# Nanobody design against ferrous iron transport protein A

A loop tryptophan is the most distinctive residue of this site on ferrous iron transport protein A from Chloroflexota. It lies beside a tyrosine, among strands bearing both polar and nonpolar side chains. All structures and outcomes below were computed, and the binding labels reflect assessments of predicted interfaces, with nothing measured.

Target sequence: MPHETRRSRLSRESAPQNENPSEQLLPLSELESGQQATFVELRGGWGMKGRITSLGFTPGVSILMIQNYGWGPLIVEVRGTRVALGRHEANRILVQRSPS

Starting nanobody: QVQLVESGGGLVQAGDSLRLSCAASGRTSSVDDYAWFRQAPGKEREFVAAINWAVDLLYYADSVRGRFTISKDNAKNTVNLRMNSLKSEDTAIYYCAAVRLVRVPGTTKKKPKYYWGQGTQVTVSS

Predicted complex (target, then binder):
């Protein structure tokens, strides 16, 4: 099946259809408050890699979105600790939404 | 449930400083973030600065970073915006906002609920 991984702009609500698992990848900045995901990788962040890794973002770690208003900072929970992220950082963090 | 009253606006010259204050009252213990927004004539309301009350995270729009400073005073339940090096493009009505995350019933999602002040005018002349 063709995999369309290109980030879509929420020009519509992306009605929650029964999506193929391949459409579960998204930037962390698009995870809504209260939702969970798994860290996959950091894209394009030269100077951010060390910081992101030290904050506990390693492959397979679970992430809970505590606060995402669409503006301002994001707050997530990783390994039981709350971490604040800038929106530019979160845009470069790819996650896989939890199936449940 | 949360009331917000802004003060400190006025007419100033380019390059001047100004301090806005926002007094919060009512059920403030449930507020997650306080923020300043602004709206210039003919433009949409835009984010300026915010403070997450619990972790003291400060955040700024790129257009004001380095010139504006948001701060809080827990004892007075106020949020302040110190604006330095003001420019004519900073002319706007400035609104204080309180944001509370509310769970959507039957889901784990939360949606923001906003409480707005009436706004205070800032006019920067050259």
């Amino acid at each position: 099946m063709p995999h369309e991984t290109r980030r879509s702009r929420l020009s519509r609500e992306s009605a929650p259809q029964n999506e193929n698992p391949s459409e579960q990848l998204l930037p962390l900045s698009e995870l809504e408050s209260g939702q969970q995901a798994t860290f996959v990788e950091l894209r394009g962040g030269w100077g951010m890699k060390g910081r992101i890794t030290s904050l506990g973002f390693t492959p397979g770690v679970s992430i809970l979105m505590i606060q995402n208003y669409g503006w301002g900072p994001l707050i997530v929970e990783v390994r039981g600790t709350r971490v604040a992220l800038g929106r530019h950082e979160a845009n470069r963090i790819l996650v896989q939404r939890s199936p449940s | 449930q949360v009331q917000l009253v802004e003060s400190g606006g006025g007419l100033v010259q380019a390059g001047d400083s100004l301090r806005l204050s926002c007094a919060a009252s009512g059920r403030t213990s449930s507020v997650d973030d306080y923020a300043w927004f602004r709206q210039a004539p003919g433009k949409e309301r835009e984010f300026v600065a915010a403070i997450n009350w619990a972790v003291d995270l400060l955040y700024y729009a790129d257009s004001v970073r380095g010139r504006f400073t948001i701060s809080k005073d827990n004892a007075k339940n106020t949020v302040n915006l110190r604006m330095n090096s003001l420019k004519s493009e900073d002319t706007a009505i400035y609104y204080c906002a309180a944001v509370r995350l509310v769970r959507v019933p039957g889901t784990t999602k939360k949606k923001p609920k906003y409480y707005w002040g009436q706004g205070t005018q800032v006019t920067v002349s050259s």

Numbering runs sequentially along each chain, without an antibody numbering scheme. Every edit was made to the nanobody, and each candidate was compared with the template, the best design up to that point.

At the start, the target's Trp71 was surrounded by binder residues Ala35, Phe37, Phe47, Ala50, Val99 and Tyr114. CDR2 lay over the target's Pro73, Ile75 and Ala84, while CDR3 ran past its Tyr69 to the stretch from Glu32 to Gln35.

## 1. V99Y+T108Y

In CDR3, Val99 rested against the target's Tyr69 and Trp71, and Thr108 hydrogen-bonded to the backbone of its Gly34. Replacing both with tyrosine brought a large predicted loss. No reliable pose emerged. A ring may have been too bulky at 99, but either edit could have been responsible.

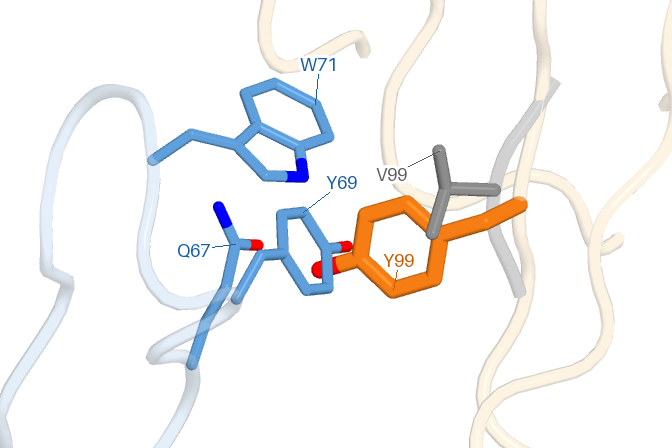
V99Y overlaid on the earlier pose near Gln67, Tyr69 and Trp71, with the old side chain gray, the new one orange and target residues blue. In every panel, a dashed line is a polar contact in that particular model; only those that persist from model to model count as bonds in the text.

## 2. D33T

Asp33 of CDR1 hydrogen-bonded to the target's Gln67 and Tyr69 and leaned on the tyrosine. Threonine was predicted to be beneficial, and this candidate became the template. Thr33 kept those contacts, although the binder's Thr108 lost its bond to Gly34. The contacts alone did not explain the gain; a neutral hydroxyl may be cheaper to bury than a carboxylate.

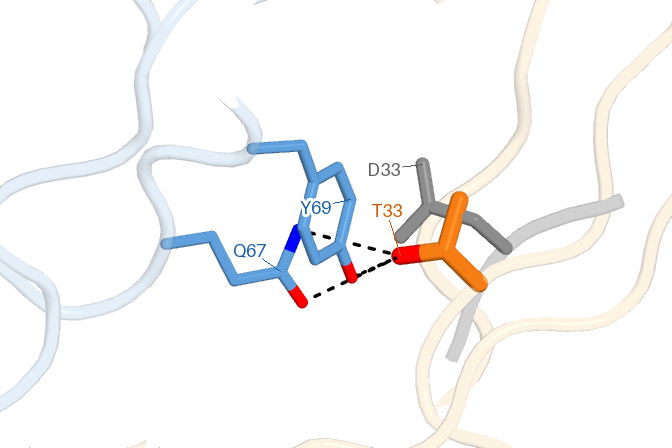
D33T beside target residues Gln67 and Tyr69.

## 3. Y59L

The CDR2 residue Tyr59 lay against the target's Pro73. Leucine in its place gave a predicted loss. It still met Pro73 and also reached Ile75, so an added contact was not enough. Aromatic faces stack well on proline, which leucine probably could not reproduce.

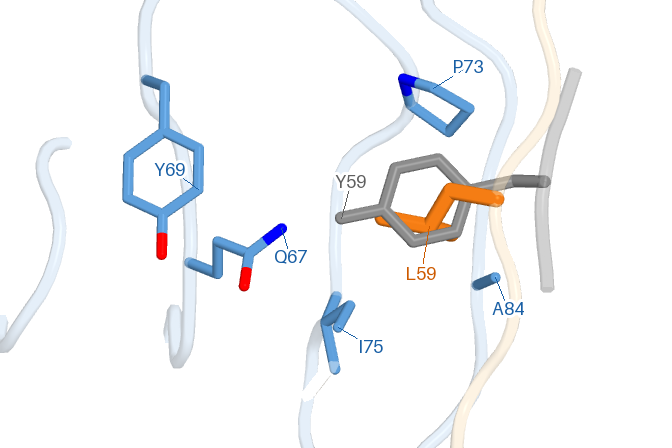
Y59L with the target's Pro73, Ile75 and Ala84.

## 4. Y59W+L101P

This candidate enlarged the ring on Pro73 and replaced CDR3's Leu101, which touched the target's Ser33, Gln67 and Tyr69. The pair was predicted to be strongly deleterious. Trp59 spread across target residues Gly72, Pro73, Leu85 and Gly86, and the binder's Val99 gained contact with Trp71. However, Pro101 only grazed Tyr69, and the binder's Thr33 lost its hydrogen bond to it. Weakened contact around Tyr69 was a plausible cause, though the tryptophan was never tested alone.

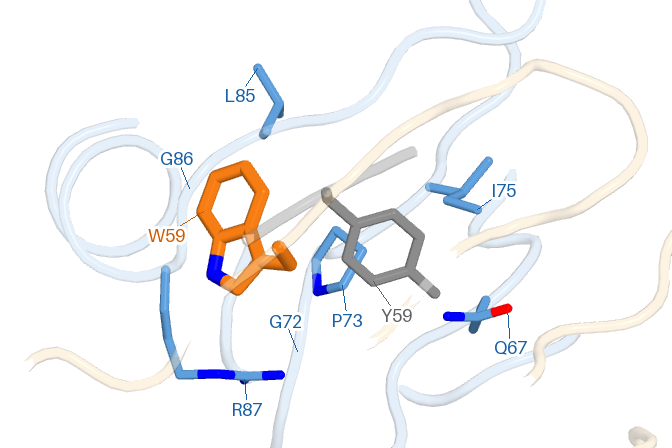
Y59W near the target's Gly72, Pro73, Leu85 and Gly86.

## 5. N52K+P112V

Asn52 in CDR2 hydrogen-bonded to the target's Gln67 and touched Ile75, while Pro112 in CDR3 sat against Tyr69. A heavy predicted loss followed their replacement, and the complex could not be modelled confidently. Lysine may have put a charge in a sheltered spot, or valine may have loosened a loop that proline had braced.

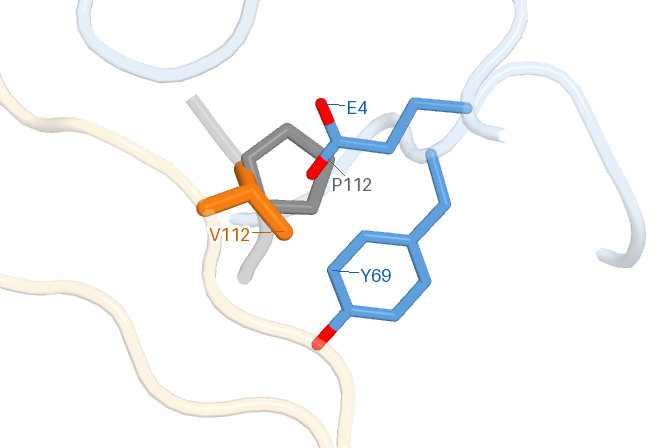
P112V overlaid on the earlier pose, with target residues Glu4 and Tyr69.

## 6. K109R+Y114W

Both edits fell in CDR3, where Lys109 lay along the target's Glu32 and Gln35, and Tyr114 touched and hydrogen-bonded to Trp71. Together they were predicted to be highly deleterious, leaving no dependable pose. Arginine preserved the charge, whereas tryptophan removed a hydroxyl and added bulk, making Y114W the likelier but unproven cause.

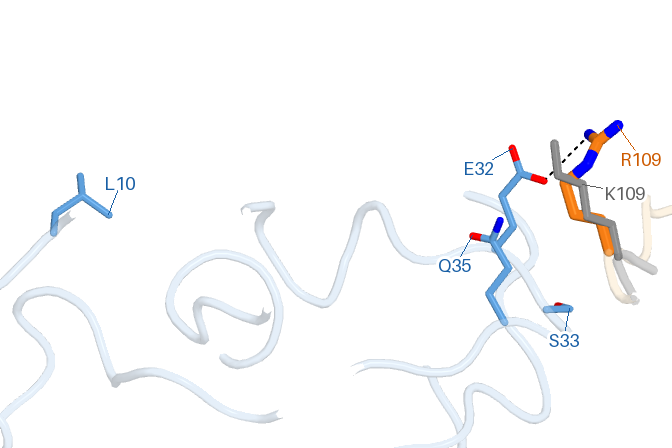
K109R beside the target's Glu32, Ser33 and Gln35.

## 7. V99S

In the template, Val99 made nonpolar contact with the target's Tyr69. Serine alone produced a large predicted loss, and the binder's placement became uncertain. A small polar side chain probably left the neighboring aromatic surface poorly covered.

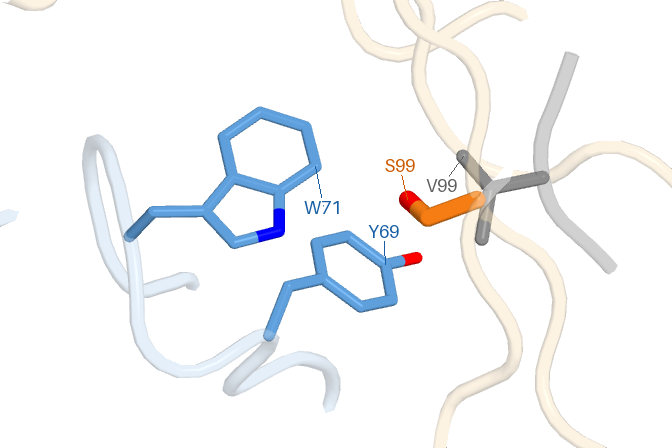
V99S near target residues Tyr69 and Trp71.

## 8. L101I

Leu101 spanned the target's Ser33, Gln67 and Tyr69. Its isomer, isoleucine, was predicted to be severely deleterious. There was no trustworthy pose to inspect, but shape seemed to matter here: isoleucine branches closer to the backbone and, like proline, may not fill the space that leucine reached.

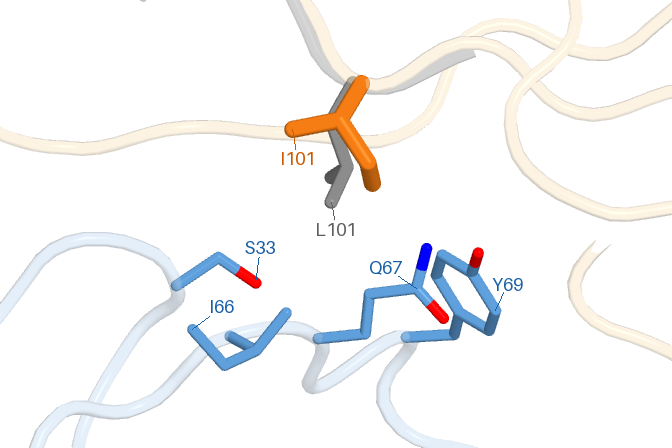
L101I with the target's Ser33, Ile66, Gln67 and Tyr69.

## 9. N52E

Glutamate replaced Asn52, the amide that bonded to the target's Gln67 beside Ile75. The predicted loss was large, with no convincing docked arrangement. Taken with the lysine candidate, this suggested that a charge of either sign was poorly suited to this partly nonpolar patch.

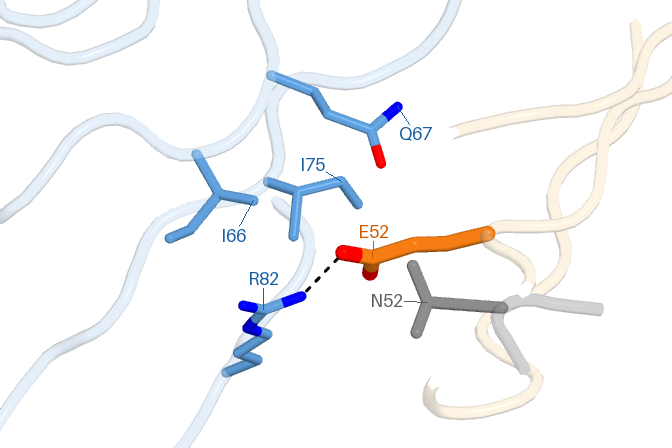
N52E near the target's Gln67, Ile75 and Arg82.

## 10. Y59I

Isoleucine took the place of the Tyr59 ring on the target's Pro73. This was predicted to be strongly deleterious, even though Ile59 still touched the proline. Both aliphatic replacements had now fallen short, consistent with a preference for a flat ring, but the contacts did not show why isoleucine cost so much.

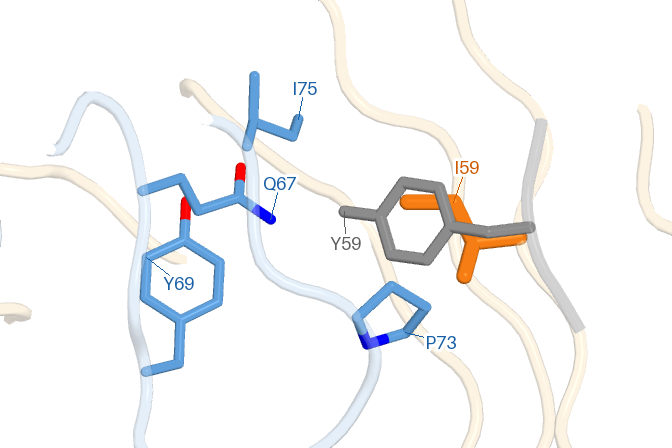
Y59I with target residues Tyr69, Pro73 and Ile75.

## 11. D32L+P112Y

The binder's Asp32, in CDR1, only brushed the target's Tyr69, while Pro112 pressed against it. Editing both led to a steep predicted loss and no credible pose. Proline's compact, rigid ring may have been hard to replace, although both candidates that removed it carried a second edit.

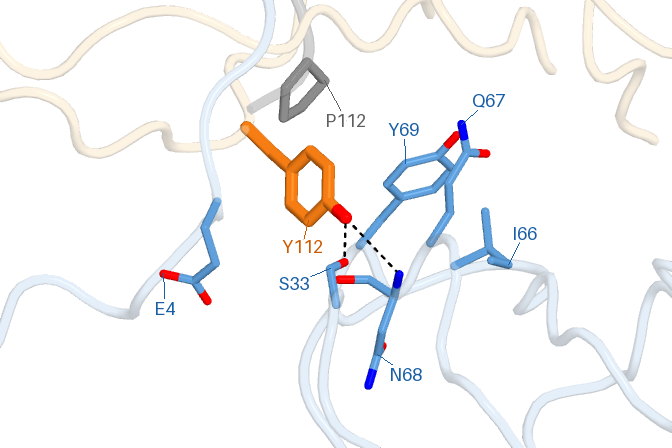
P112Y near the target's Gln67, Asn68 and Tyr69.

## 12. V55T+Y114H

Val55 of CDR2 had marginal contact with the target's Arg82, and Tyr114 bonded to and rested on Trp71. The combination was predicted to be very deleterious, and its pose was unresolved. Histidine may have been too short to keep tyrosine's hydrogen bond, but the added polarity at 55 could also have contributed.

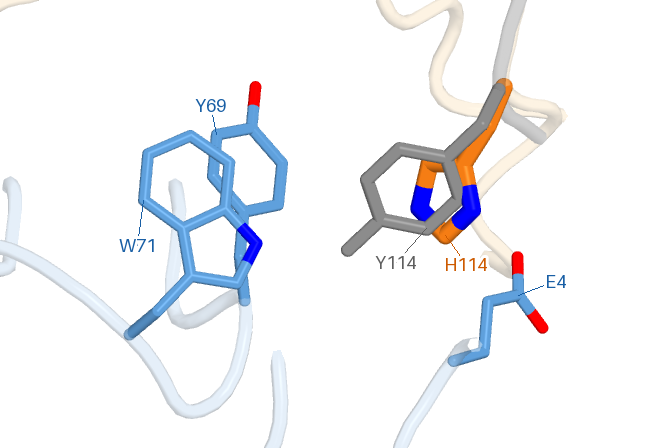
Y114H overlaid on the earlier pose, with the target's Tyr69 and Trp71.

## 13. L57D

Leu57 in CDR2 made only light contact with the target's Ala84. Aspartate there caused a large predicted loss. It merely skimmed Ile75 and formed no salt bridge with the nearby Arg82 of the target. An unpaired charge beside nonpolar strand residues may have been costly, though such sparse contacts explained little.

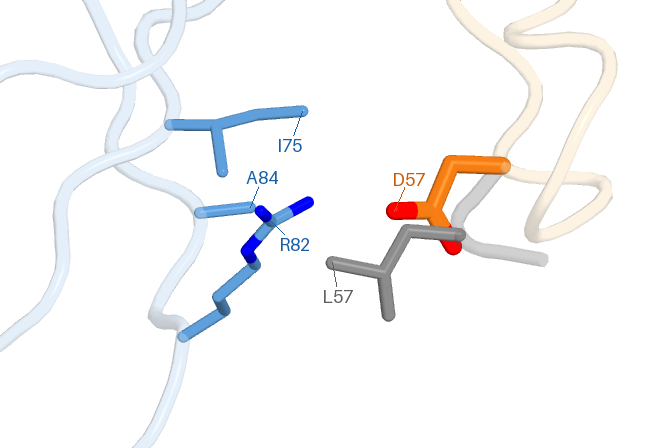
L57D near target residues Ile75, Arg82 and Ala84.

## 14. V99I+T108A

Val99 touched the target's Tyr69, and Thr108 by now only grazed its Ser33 and Gly34. These edits yielded a predicted gain, and both entered the template. Ile99 reached Trp71 as well as Tyr69, Ala108 stayed peripheral, and the binder's Leu57 settled against Ala84. A slightly larger aliphatic side chain plausibly fitted the aromatic pair better, but neither edit was isolated.

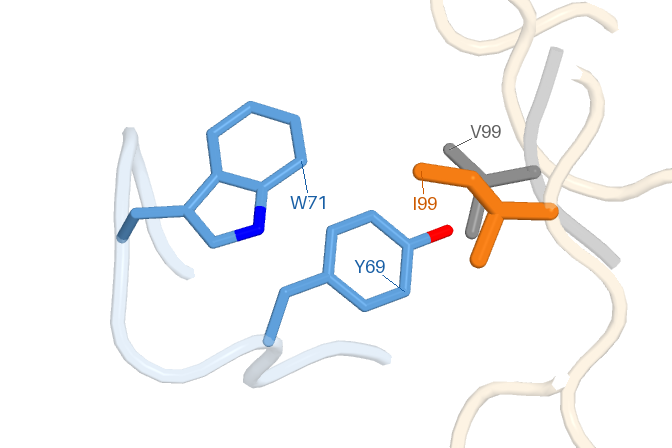
V99I beside the target's Tyr69 and Trp71.

## 15. N52V+I99W

Asn52 still bonded to the target's Gln67 and touched Ile75, and Ile99 lay against Tyr69 and Trp71. Valine and tryptophan at these positions were predicted to be sharply deleterious, with no reliable pose. Valine gave up a hydrogen bond while offering little reach, and tryptophan may have crowded position 99, as suspected for tyrosine.

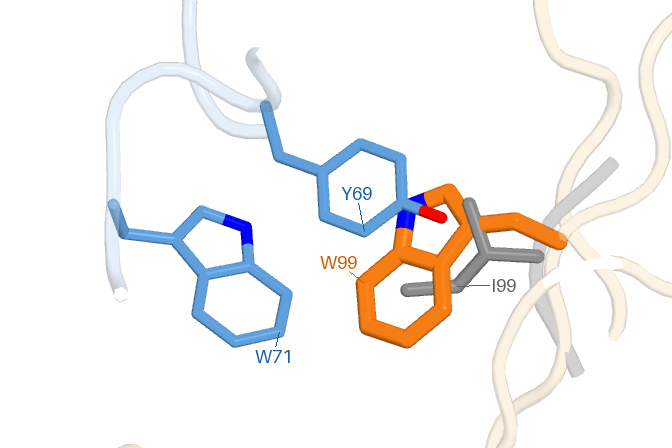
I99W overlaid on the earlier pose near the target's Tyr69 and Trp71.

## 16. N52F+V55I

Two CDR2 residues changed: Asn52, with its contacts to the target's Gln67 and Ile75, and Val55, which just brushed Ile75. The pair was predicted to be beneficial and became the template.

Phe52 gave up the hydrogen bond but touched target residues Gln67, Tyr69, Trp71, Pro73 and Ile75. Ile55 covered Ile75, Arg82 and Ala84. The binder's Ala54 also met Ile75 and bonded through its backbone to Arg82, while Leu57 withdrew from Ile75 and Ala84. A broad, uncharged ring apparently filled space that lysine, glutamate and valine had not suited, although the credit belonged to both edits together.

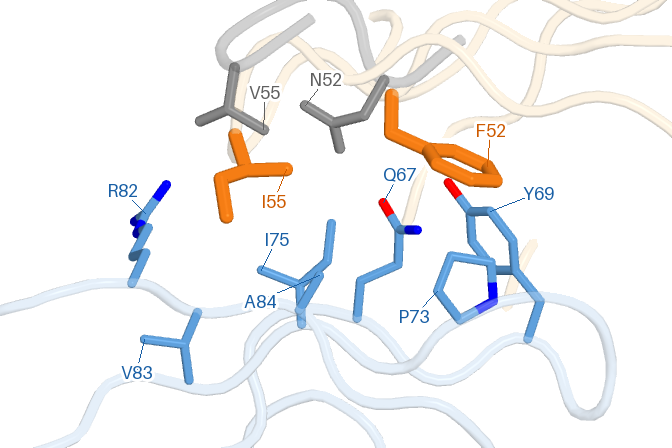
N52F+V55I with the target's Gln67, Tyr69, Pro73, Ile75, Arg82 and Ala84.

## 17. K109R

Lys109 ran alongside the target's Glu32 and Gln35. Arginine, this time alone, was predicted to be neutral, so the template kept lysine. Arg109 retained both contacts and added a salt bridge to Glu32, perhaps too exposed to water to matter. This pointed toward Y114W as the problem in candidate 6, though the template had changed since.

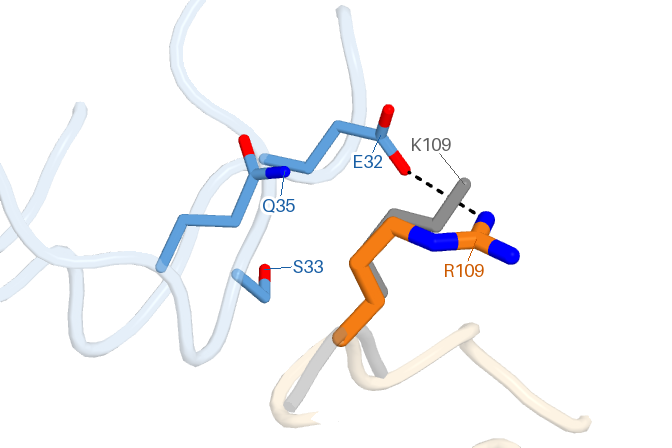
K109R with target residues Glu32, Ser33 and Gln35.

## The best design and what the target favors

Candidate 16 was the best overall. It carried D33T+N52F+V55I+V99I+T108A, with a confidently modelled interface and a large predicted gain over the start.

Final nanobody: QVQLVESGGGLVQAGDSLRLSCAASGRTSSVDTYAWFRQAPGKEREFVAAIFWAIDLLYYADSVRGRFTISKDNAKNTVNLRMNSLKSEDTAIYYCAAIRLVRVPGTAKKKPKYYWGQGTQVTVSS

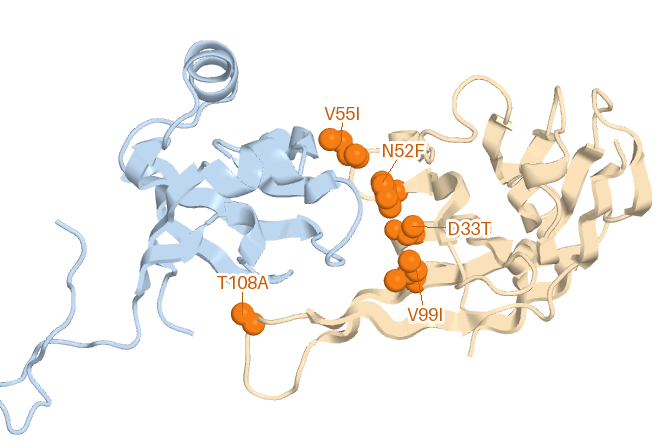
The final complex, with the target pale blue, the binder pale orange and side chains that differ from the start as orange spheres.

The predictions favored close, uncharged packing around the target's Tyr69 and Trp71. In the final model, the binder's Thr33 hydrogen-bonded to Tyr69, while Ile99, Leu101 and Pro112 packed against it. Framework residues Phe37 and Phe47 flanked Trp71, and Tyr114 hydrogen-bonded to it. Position 99 appeared to need a medium aliphatic side chain, and 101 the particular shape of leucine. Pro112 and Tyr114 looked worth keeping, on evidence from paired edits only.

Over the target's Pro73, Ile75 and Ala84, the predictions favored phenylalanine at binder position 52 together with isoleucine at 55, and tyrosine at 59. At the edge, the binder's Lys110 made a backbone hydrogen bond with the target's Ser33, Lys111 paired with its Glu32, and position 109 accepted lysine or arginine.

The predictions argued against charges at 52, aspartate at 57, aliphatic replacements at 59, serine at 99 and isoleucine at 101. Less certainly, they also disfavored large rings at 99 and proline at 101.